User: What is the target, and where is its binding site?

Reply: It is an EAL domain-containing protein from Methylophaga sp., possibly just one domain of it. The modelled site combines a largely hydrophobic helical surface with a neighbouring loop near the start of the chain.

User: The binder is a nanobody of 122 residues, numbered sequentially rather than by an antibody scheme.

Target sequence: MILLPIDELKIDKSFMDAALTDQSAQQMVQSIINIGKNLQMDVVAEGIETQAQLEMLTNFGCDRFQGYYFA

Starting nanobody: QVQLQESGGGLVQAGDSLRLSCTTSGSTSSVFITGWFRQAPGEEREFGASIARVGITEYADSVKGRFTISRDNAKNTVYLQMNSLKAEDTAVYYCAAVVIRRRGGLYLGLYWGQGTQVTVSS

This is the structural model for those sequences.
Amino acid sequence: MILLPIDELKIDKSFMDAALTDQSAQQMVQSIINIGKNLQMDVVAEGIETQAQLEMLTNFGCDRFQGYYFA
Amino acid sequence: QVQLQESGGGLVQAGDSLRLSCTTSGSTSSVFITGWFRQAPGEEREFGASIARVGITEYADSVKGRFTISRDNAKNTVYLQMNSLKAEDTAVYYCAAVVIRRRGGLYLGLYWGQGTQVTVSS
Repeated sequence: MILLPIDELKIDKSFMDAALTDQSAQQMVQSIINIGKNLQMDVVAEGIETQAQLEMLTNFGCDRFQGYYFA
Repeated sequence: QVQLQESGGGLVQAGDSLRLSCTTSGSTSSVFITGWFRQAPGEEREFGASIARVGITEYADSVKGRFTISRDNAKNTVYLQMNSLKAEDTAVYYCAAVVIRRRGGLYLGLYWGQGTQVTVSS
């Protein structure tokens, strides 16, 4: 039996940290989320520590999160 | 670890075409997205175009129809063909790559090139 794995891509903390203040990094995060949706892949944003980060990512259409904010 | 080198910038006249190249090197698993950004004098860096490894492309409204992003996997190179250039296209053009890394899972990291100057005179 060949199992199709659920593909999950994690946007690492340093990338997410850059997106807080760098509009170019923010746009790359948005592009990742858009492409992940087109490919039906799970895109997980890692290192979420603030409400502002969560709101930004939610506005980009991301619905999977990890980080100290949720602990 | 991952290095990006832009080339192909220069001085051209309005209406001309120019092709930029972004070559990726270094020990990395694979490039997931390559994007082109630009920064005009006194402005913030802005998105131009991107291409995913599966071929999905995105363009900023300001460059749609004039710019085309493409990829040559054999050369690890992404091109930005810029046609019908205007003075407002004058900027430093940066490539950026989102790279898949394996560290007990699939992680995405962001890498930037140093930039190449494009100047469009009227």

How do they fit together?

Reply: All structures and outcomes here are model predictions, so experiments might show something different. The nanobody's CDR1 and CDR2 lie against the target helix bearing M28, I32 and I35, with framework residues covering target S24 and Q27. CDR3 runs alongside the target loop, forming backbone hydrogen bonds with K10 and D12.

User: How does A52M+V98I stack up against the starting design on predicted binding?

Reply: Far behind it. Originally, A52 in CDR2 rests against target I35, and V98 in CDR3 nestles among target F15, M28 and I32. The mutant cannot be placed reliably on the target. Both replacements add bulk, so crowding is plausible, but neither can be singled out.

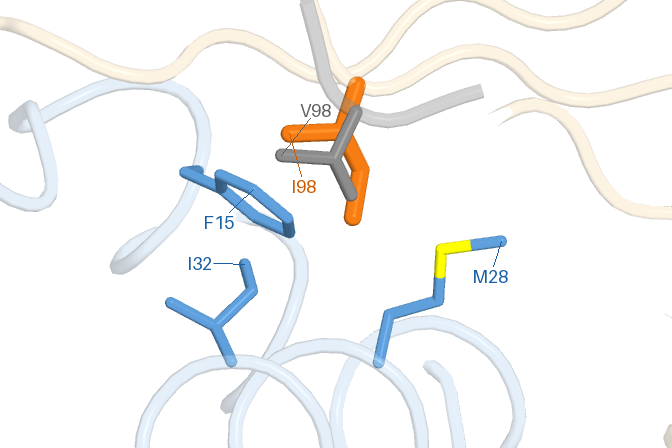
V98I beside target F15, M28 and I32, with the old side chain gray, the new one orange and target residues blue. Here and below, any dashes link polar atoms that lie close in one sampled model; a bond that most other predictions lack is treated as absent in the text.

User: Tell me what E58Y does to predicted affinity.

Reply: It lowers it. E58 in CDR2 hydrogen bonds to target S31, and with tyrosine there the model finds no convincing arrangement. A large ring may be unable to reproduce the carboxylate's bond. The starting design stays.

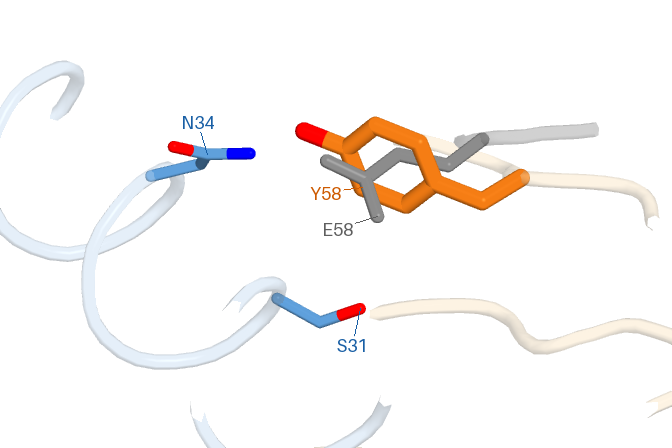
E58Y with target S31 and N34.

User: Is R101G predicted to bind worse than the starting design?

Reply: Yes, worse. R101 in CDR3 forms a salt bridge with target D12. Glycine cannot supply that charge and may also loosen the loop, either of which could explain why the mutant's placement is uncertain. Arginine is kept.

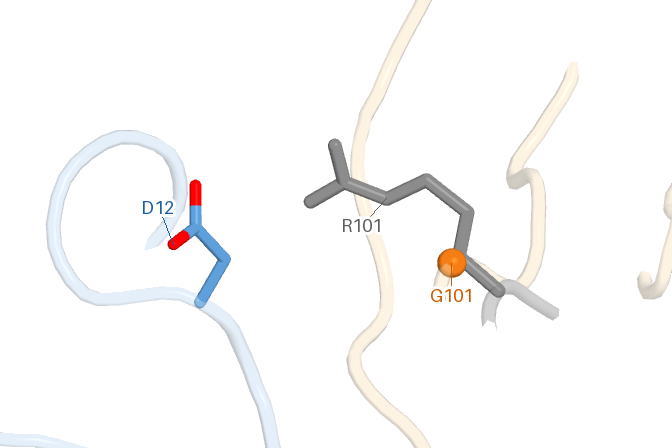
R101G with target D12.

User: In predicted binding, is R102P an improvement or a regression?

Reply: Neither; it performs on par. At this CDR3 position, neither arginine nor proline makes lasting contact with the target, which probably explains the tolerance. Framework R45 gains a hydrogen bond to target S24 without an evident benefit, and the starting design remains the best so far.

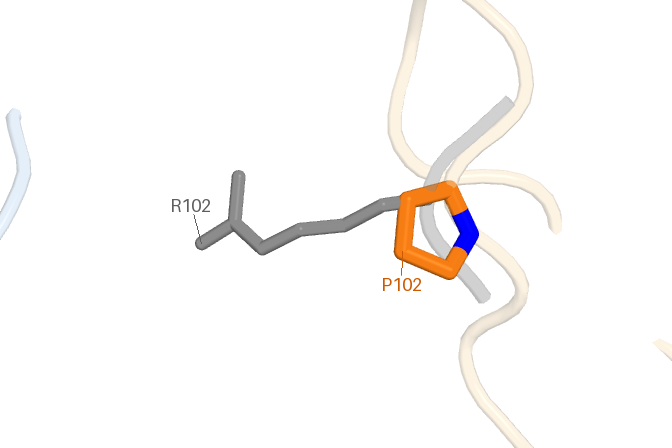
R102P, with no target residue close enough to be drawn.

User: How does I33L compare with the starting design on predicted binding?

Reply: It comes out ahead. I33 in CDR1 touches target M28, S31, I32 and I35. Leucine keeps only M28 and I35, while framework F37 gains contact with target Q27. Moving the side chain's branch away from the backbone may let the nanobody settle more comfortably against the helix. This mutant becomes the best design so far.

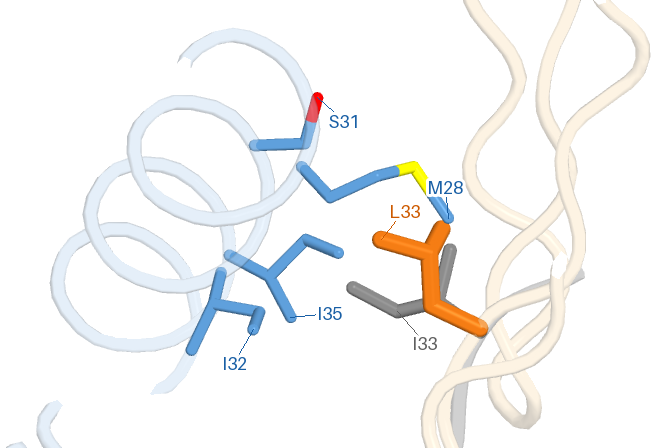
I33L with target M28, S31, I32 and I35.

User: What does L108R+G109D do to predicted affinity?

Reply: It lowers it sharply. In CDR3, L108 lies against target L9, I11 and I32, with its backbone bonded to target K10 and D12, while G109 only grazes target D12 and F15. No dependable complex emerges for the mutant. Arginine would bring charge into a greasy patch, and aspartate could repel target D12, but their effects cannot be separated. Both are dropped.

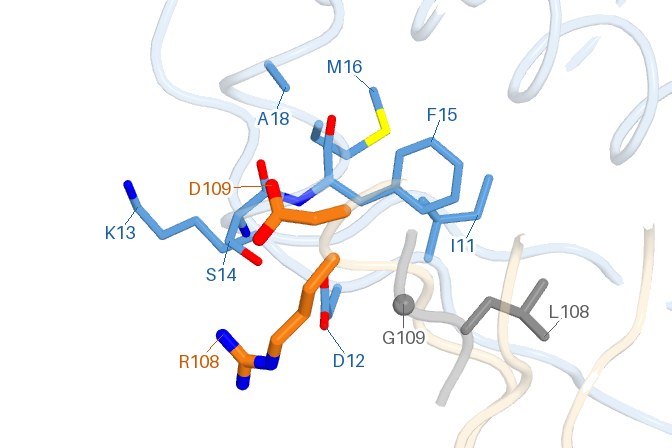
L108R+G109D laid onto the earlier design's pose, with target residues including I11, D12 and F15.

User: Is L110Q predicted to bind worse than the best design so far?

Reply: Yes, far worse. L110 in CDR3 covers target F15, A25 and M28. Glutamine still reaches F15 and M28 but loses A25, and target M28 trades its contact with binder L33 for binder A96 and W112. The likely cost is burying a polar amide against a nonpolar surface, so leucine stays.

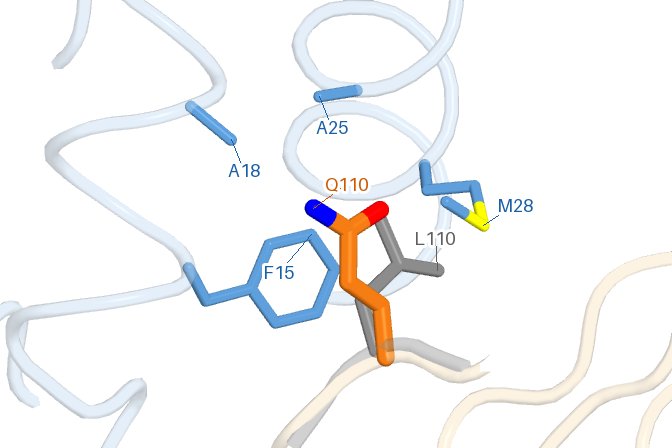
L110Q with target F15, A18, A25 and M28.

User: Is R102W+L106N a predicted improvement or a regression?

Reply: An improvement, and it becomes the best design so far. CDR3 position 102 still has no lasting target contact. N106 gives up leucine's contacts with target I6 and L9 but retains the backbone bond to target K10. Meanwhile, binder I56 picks up target I35, and binder L108 picks up target K10. The contacts do not clearly explain the gain, and neither replacement can take the credit alone.

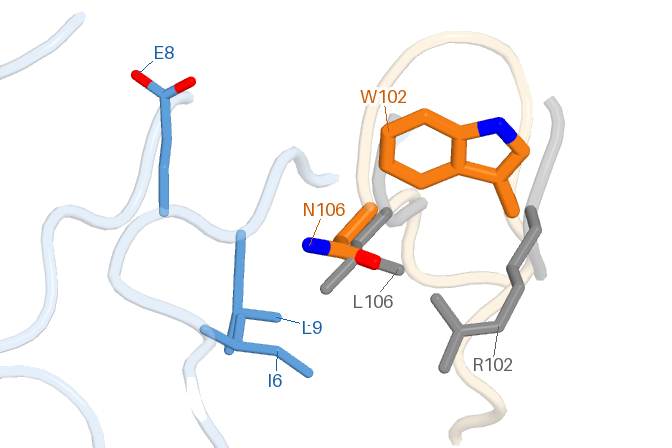
R102W+L106N with target I6, E8 and L9.

User: How does L108W stack up against the best design so far on predicted binding?

Reply: Far behind it. L108 fits against target L9, K10, I11 and I32 while its backbone pairs with the target loop. With tryptophan, the model cannot settle on a binding arrangement. The larger ring may not fit with CDR3 as it stands, and the replacement is not adopted.

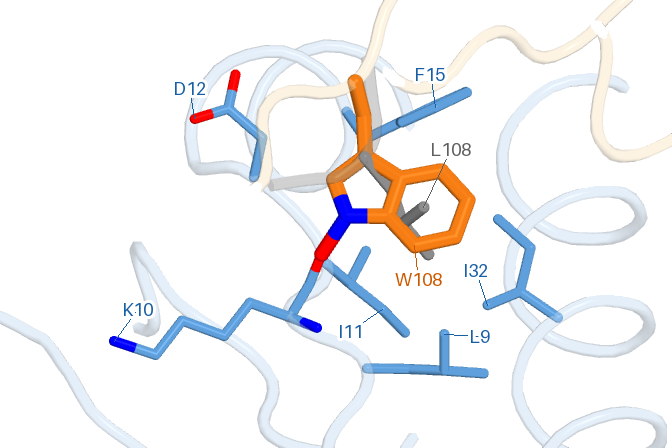
L108W with target residues including L9, I11, F15 and I32.

User: Tell me what F32L does to predicted affinity.

Reply: It lowers it greatly. F32 in CDR1 spans target L9, I32 and I35, linking the loop and the helix. Leucine reaches only I35, and binder I56 loses its own contact with that residue. Hydrophobicity alone seems insufficient without the ring's reach, so phenylalanine stays.

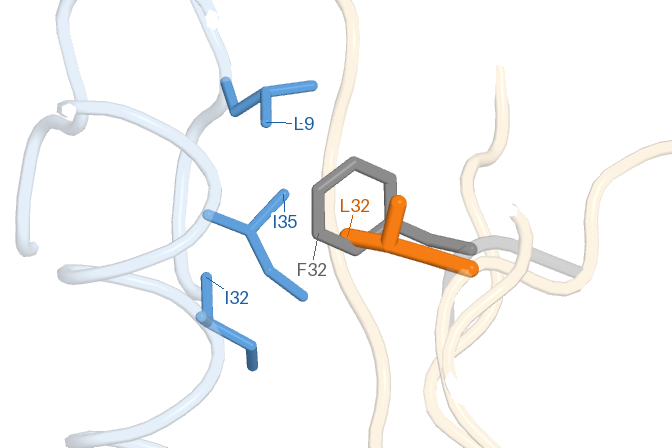
F32L with target L9, I32 and I35.

User: Is G109Y predicted to bind worse than the best design so far?

Reply: No, it's better. Glycine merely brushes target D12 and F15, whereas tyrosine lies against D12 and hydrogen bonds to it. The gain plausibly comes from filling unused space with a ring that also offers a polar partner. This is now the best design so far.

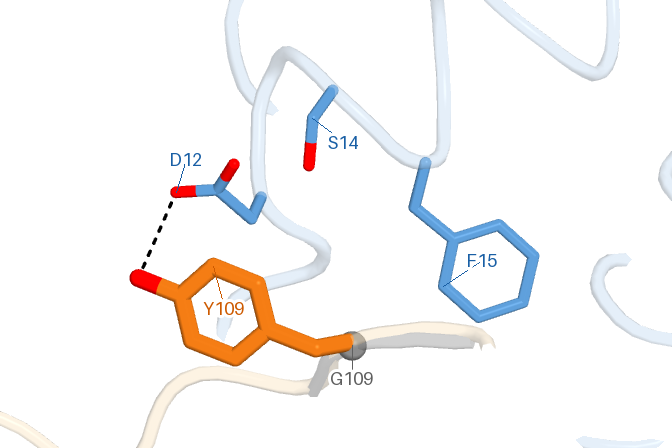
G109Y with target D12, S14 and F15.

User: In predicted binding, is Y107I+L108W an improvement or a regression?

Reply: An improvement, so both replacements are carried forward. In CDR3, Y107 touches target K10, D12 and E46, while isoleucine keeps just D12. W108 loses target I11 but retains L9 and I32, adds P5 and I6, and hydrogen bonds to the backbone of target E8. The backbone bonds to target K10 and D12 persist.

Nearby contacts rearrange too. Binder F32 switches from target L9 to L4, V54 gains target L4, and I56 gains target L39, while L33 loses target I35 and I100 loses target L9. Since L108W alone fares badly in the earlier background, the ring apparently depends on its neighbours: I107, Y109 or both may help accommodate it.

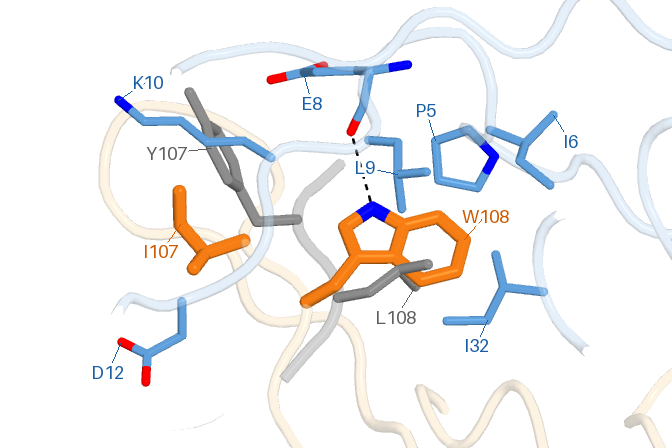
Y107I+L108W with target residues including P5, I6, E8, L9, D12 and I32.

User: Where does L33F+L110Q stand against the best design so far on predicted binding?

Reply: Well behind it, by a large margin. L33 touches only target M28, and phenylalanine adds I32 and I35, while Q110 again loses target A25. The nanobody shifts: F32 exchanges target L4 and I32 for L9, F37 leaves target Q27, and E58 gains a hydrogen bond to target N34. L110Q is already harmful alone and could account for the drop, leaving the effect of L33F unclear. Neither is kept.

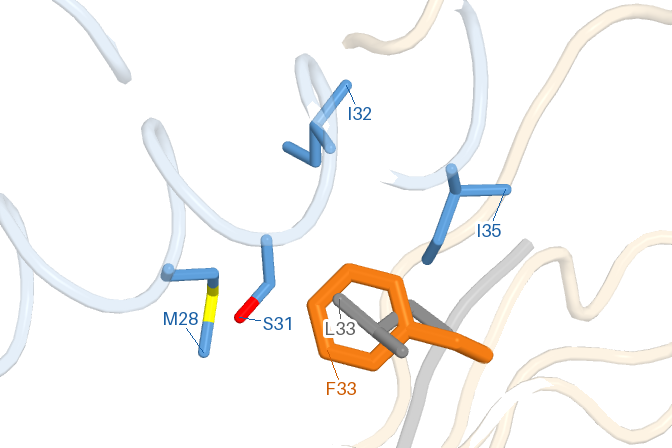
L33F with target M28, S31, I32 and I35.

User: What does A96K+L110P do to predicted affinity?

Reply: It lowers it steeply. A96, at the base of CDR3, just skims target M28, and L110 covers target F15, A25 and M28. The mutant has no trustworthy placement. Lysine would put a long, charged side chain beside this hydrophobic patch, and proline could both uncover the patch and distort CDR3. Either might be responsible, and both are left behind.

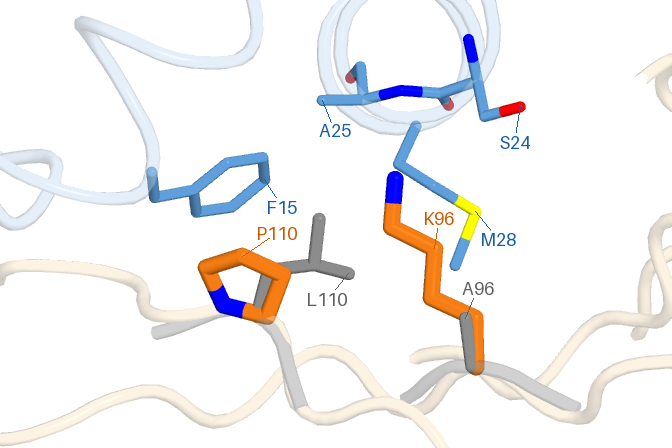
A96K+L110P laid onto the earlier design's pose, with target F15, S24, A25 and M28.

User: Is Y109R predicted to bind worse than the best design so far?

Reply: Yes, far worse. Y109 now rests against target D12. Arginine might seem a natural partner for that aspartate, but it forms no salt bridge and only grazes target F15. Binder L33 and I56 gain target I35 and N38 respectively, but V98 loses target I32, and I100 and N106 lose target P5. The tyrosine, which is retained, may help hold CDR3 in place.

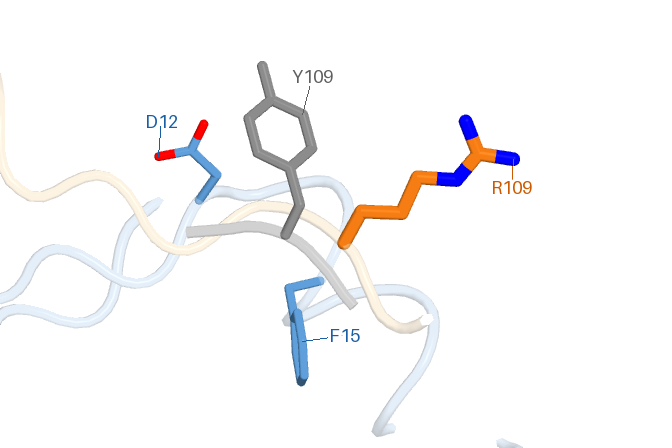
Y109R with target D12 and F15.

User: Is R53F+A96W a predicted improvement or a regression?

Reply: A large regression, so neither is adopted. R53 in CDR2 has only glancing contact with target I2, as A96 does with target M28. With both replaced by rings, the binding arrangement becomes uncertain. Light contact need not mean spare room, though the responsible replacement is unknown.

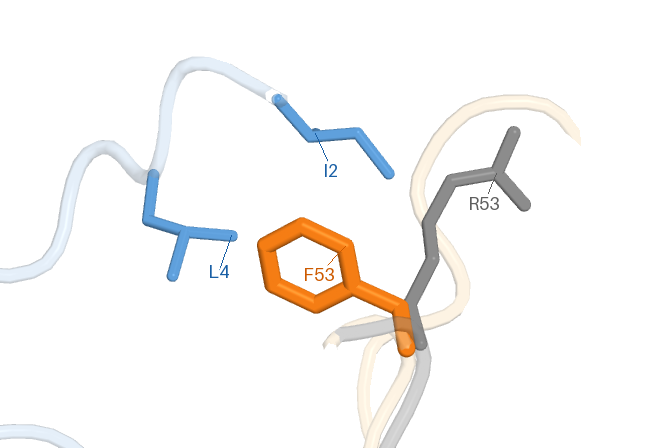
R53F laid onto the earlier design's pose, with target I2 and L4.

User: Which design is best overall?

Reply: The one carrying I33L+R102W+L106N+Y107I+L108W+G109Y. It is predicted to bind far better than the start, with a confidently modelled interface.

Final nanobody: QVQLQESGGGLVQAGDSLRLSCTTSGSTSSVFLTGWFRQAPGEEREFGASIARVGITEYADSVKGRFTISRDNAKNTVYLQMNSLKAEDTAVYYCAAVVIRWRGGNIWYLYWGQGTQVTVSS

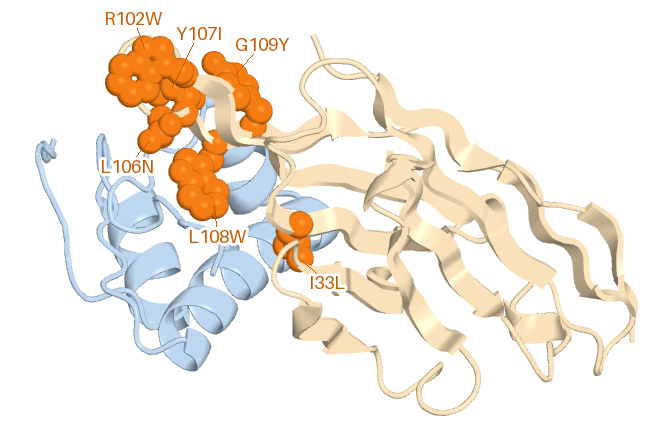
The whole final complex, with the target pale blue, the binder pale orange and side chains that differ from the start as orange spheres.

User: What does this target want from a binder?

Reply: The predictions favor well-fitted hydrophobic side chains over target F15, M28, I32 and I35. On the binder, that means an aromatic F32, leucine at 33 and a nonpolar L110, with small residues retained at 52, 96 and 98, although those positions change only in paired replacements.

Along the target loop, they favor CDR3 backbone bonds to K10 and D12, with W108 reaching target P5, I6 and L9 when flanked by I107 and Y109. Polar groups suit specific partners: binder E58 bonds to target S31, and N106 ends up bonding to target E8. Binder R101 is worth keeping over glycine, though its salt bridge is absent from the final interface, while position 102 appears tolerant.

They argue against polar or charged side chains on the hydrophobic patch, shrinking F32 to leucine, putting arginine at 109 simply to match a nearby charge, and adding bulk without regard to neighbouring residues.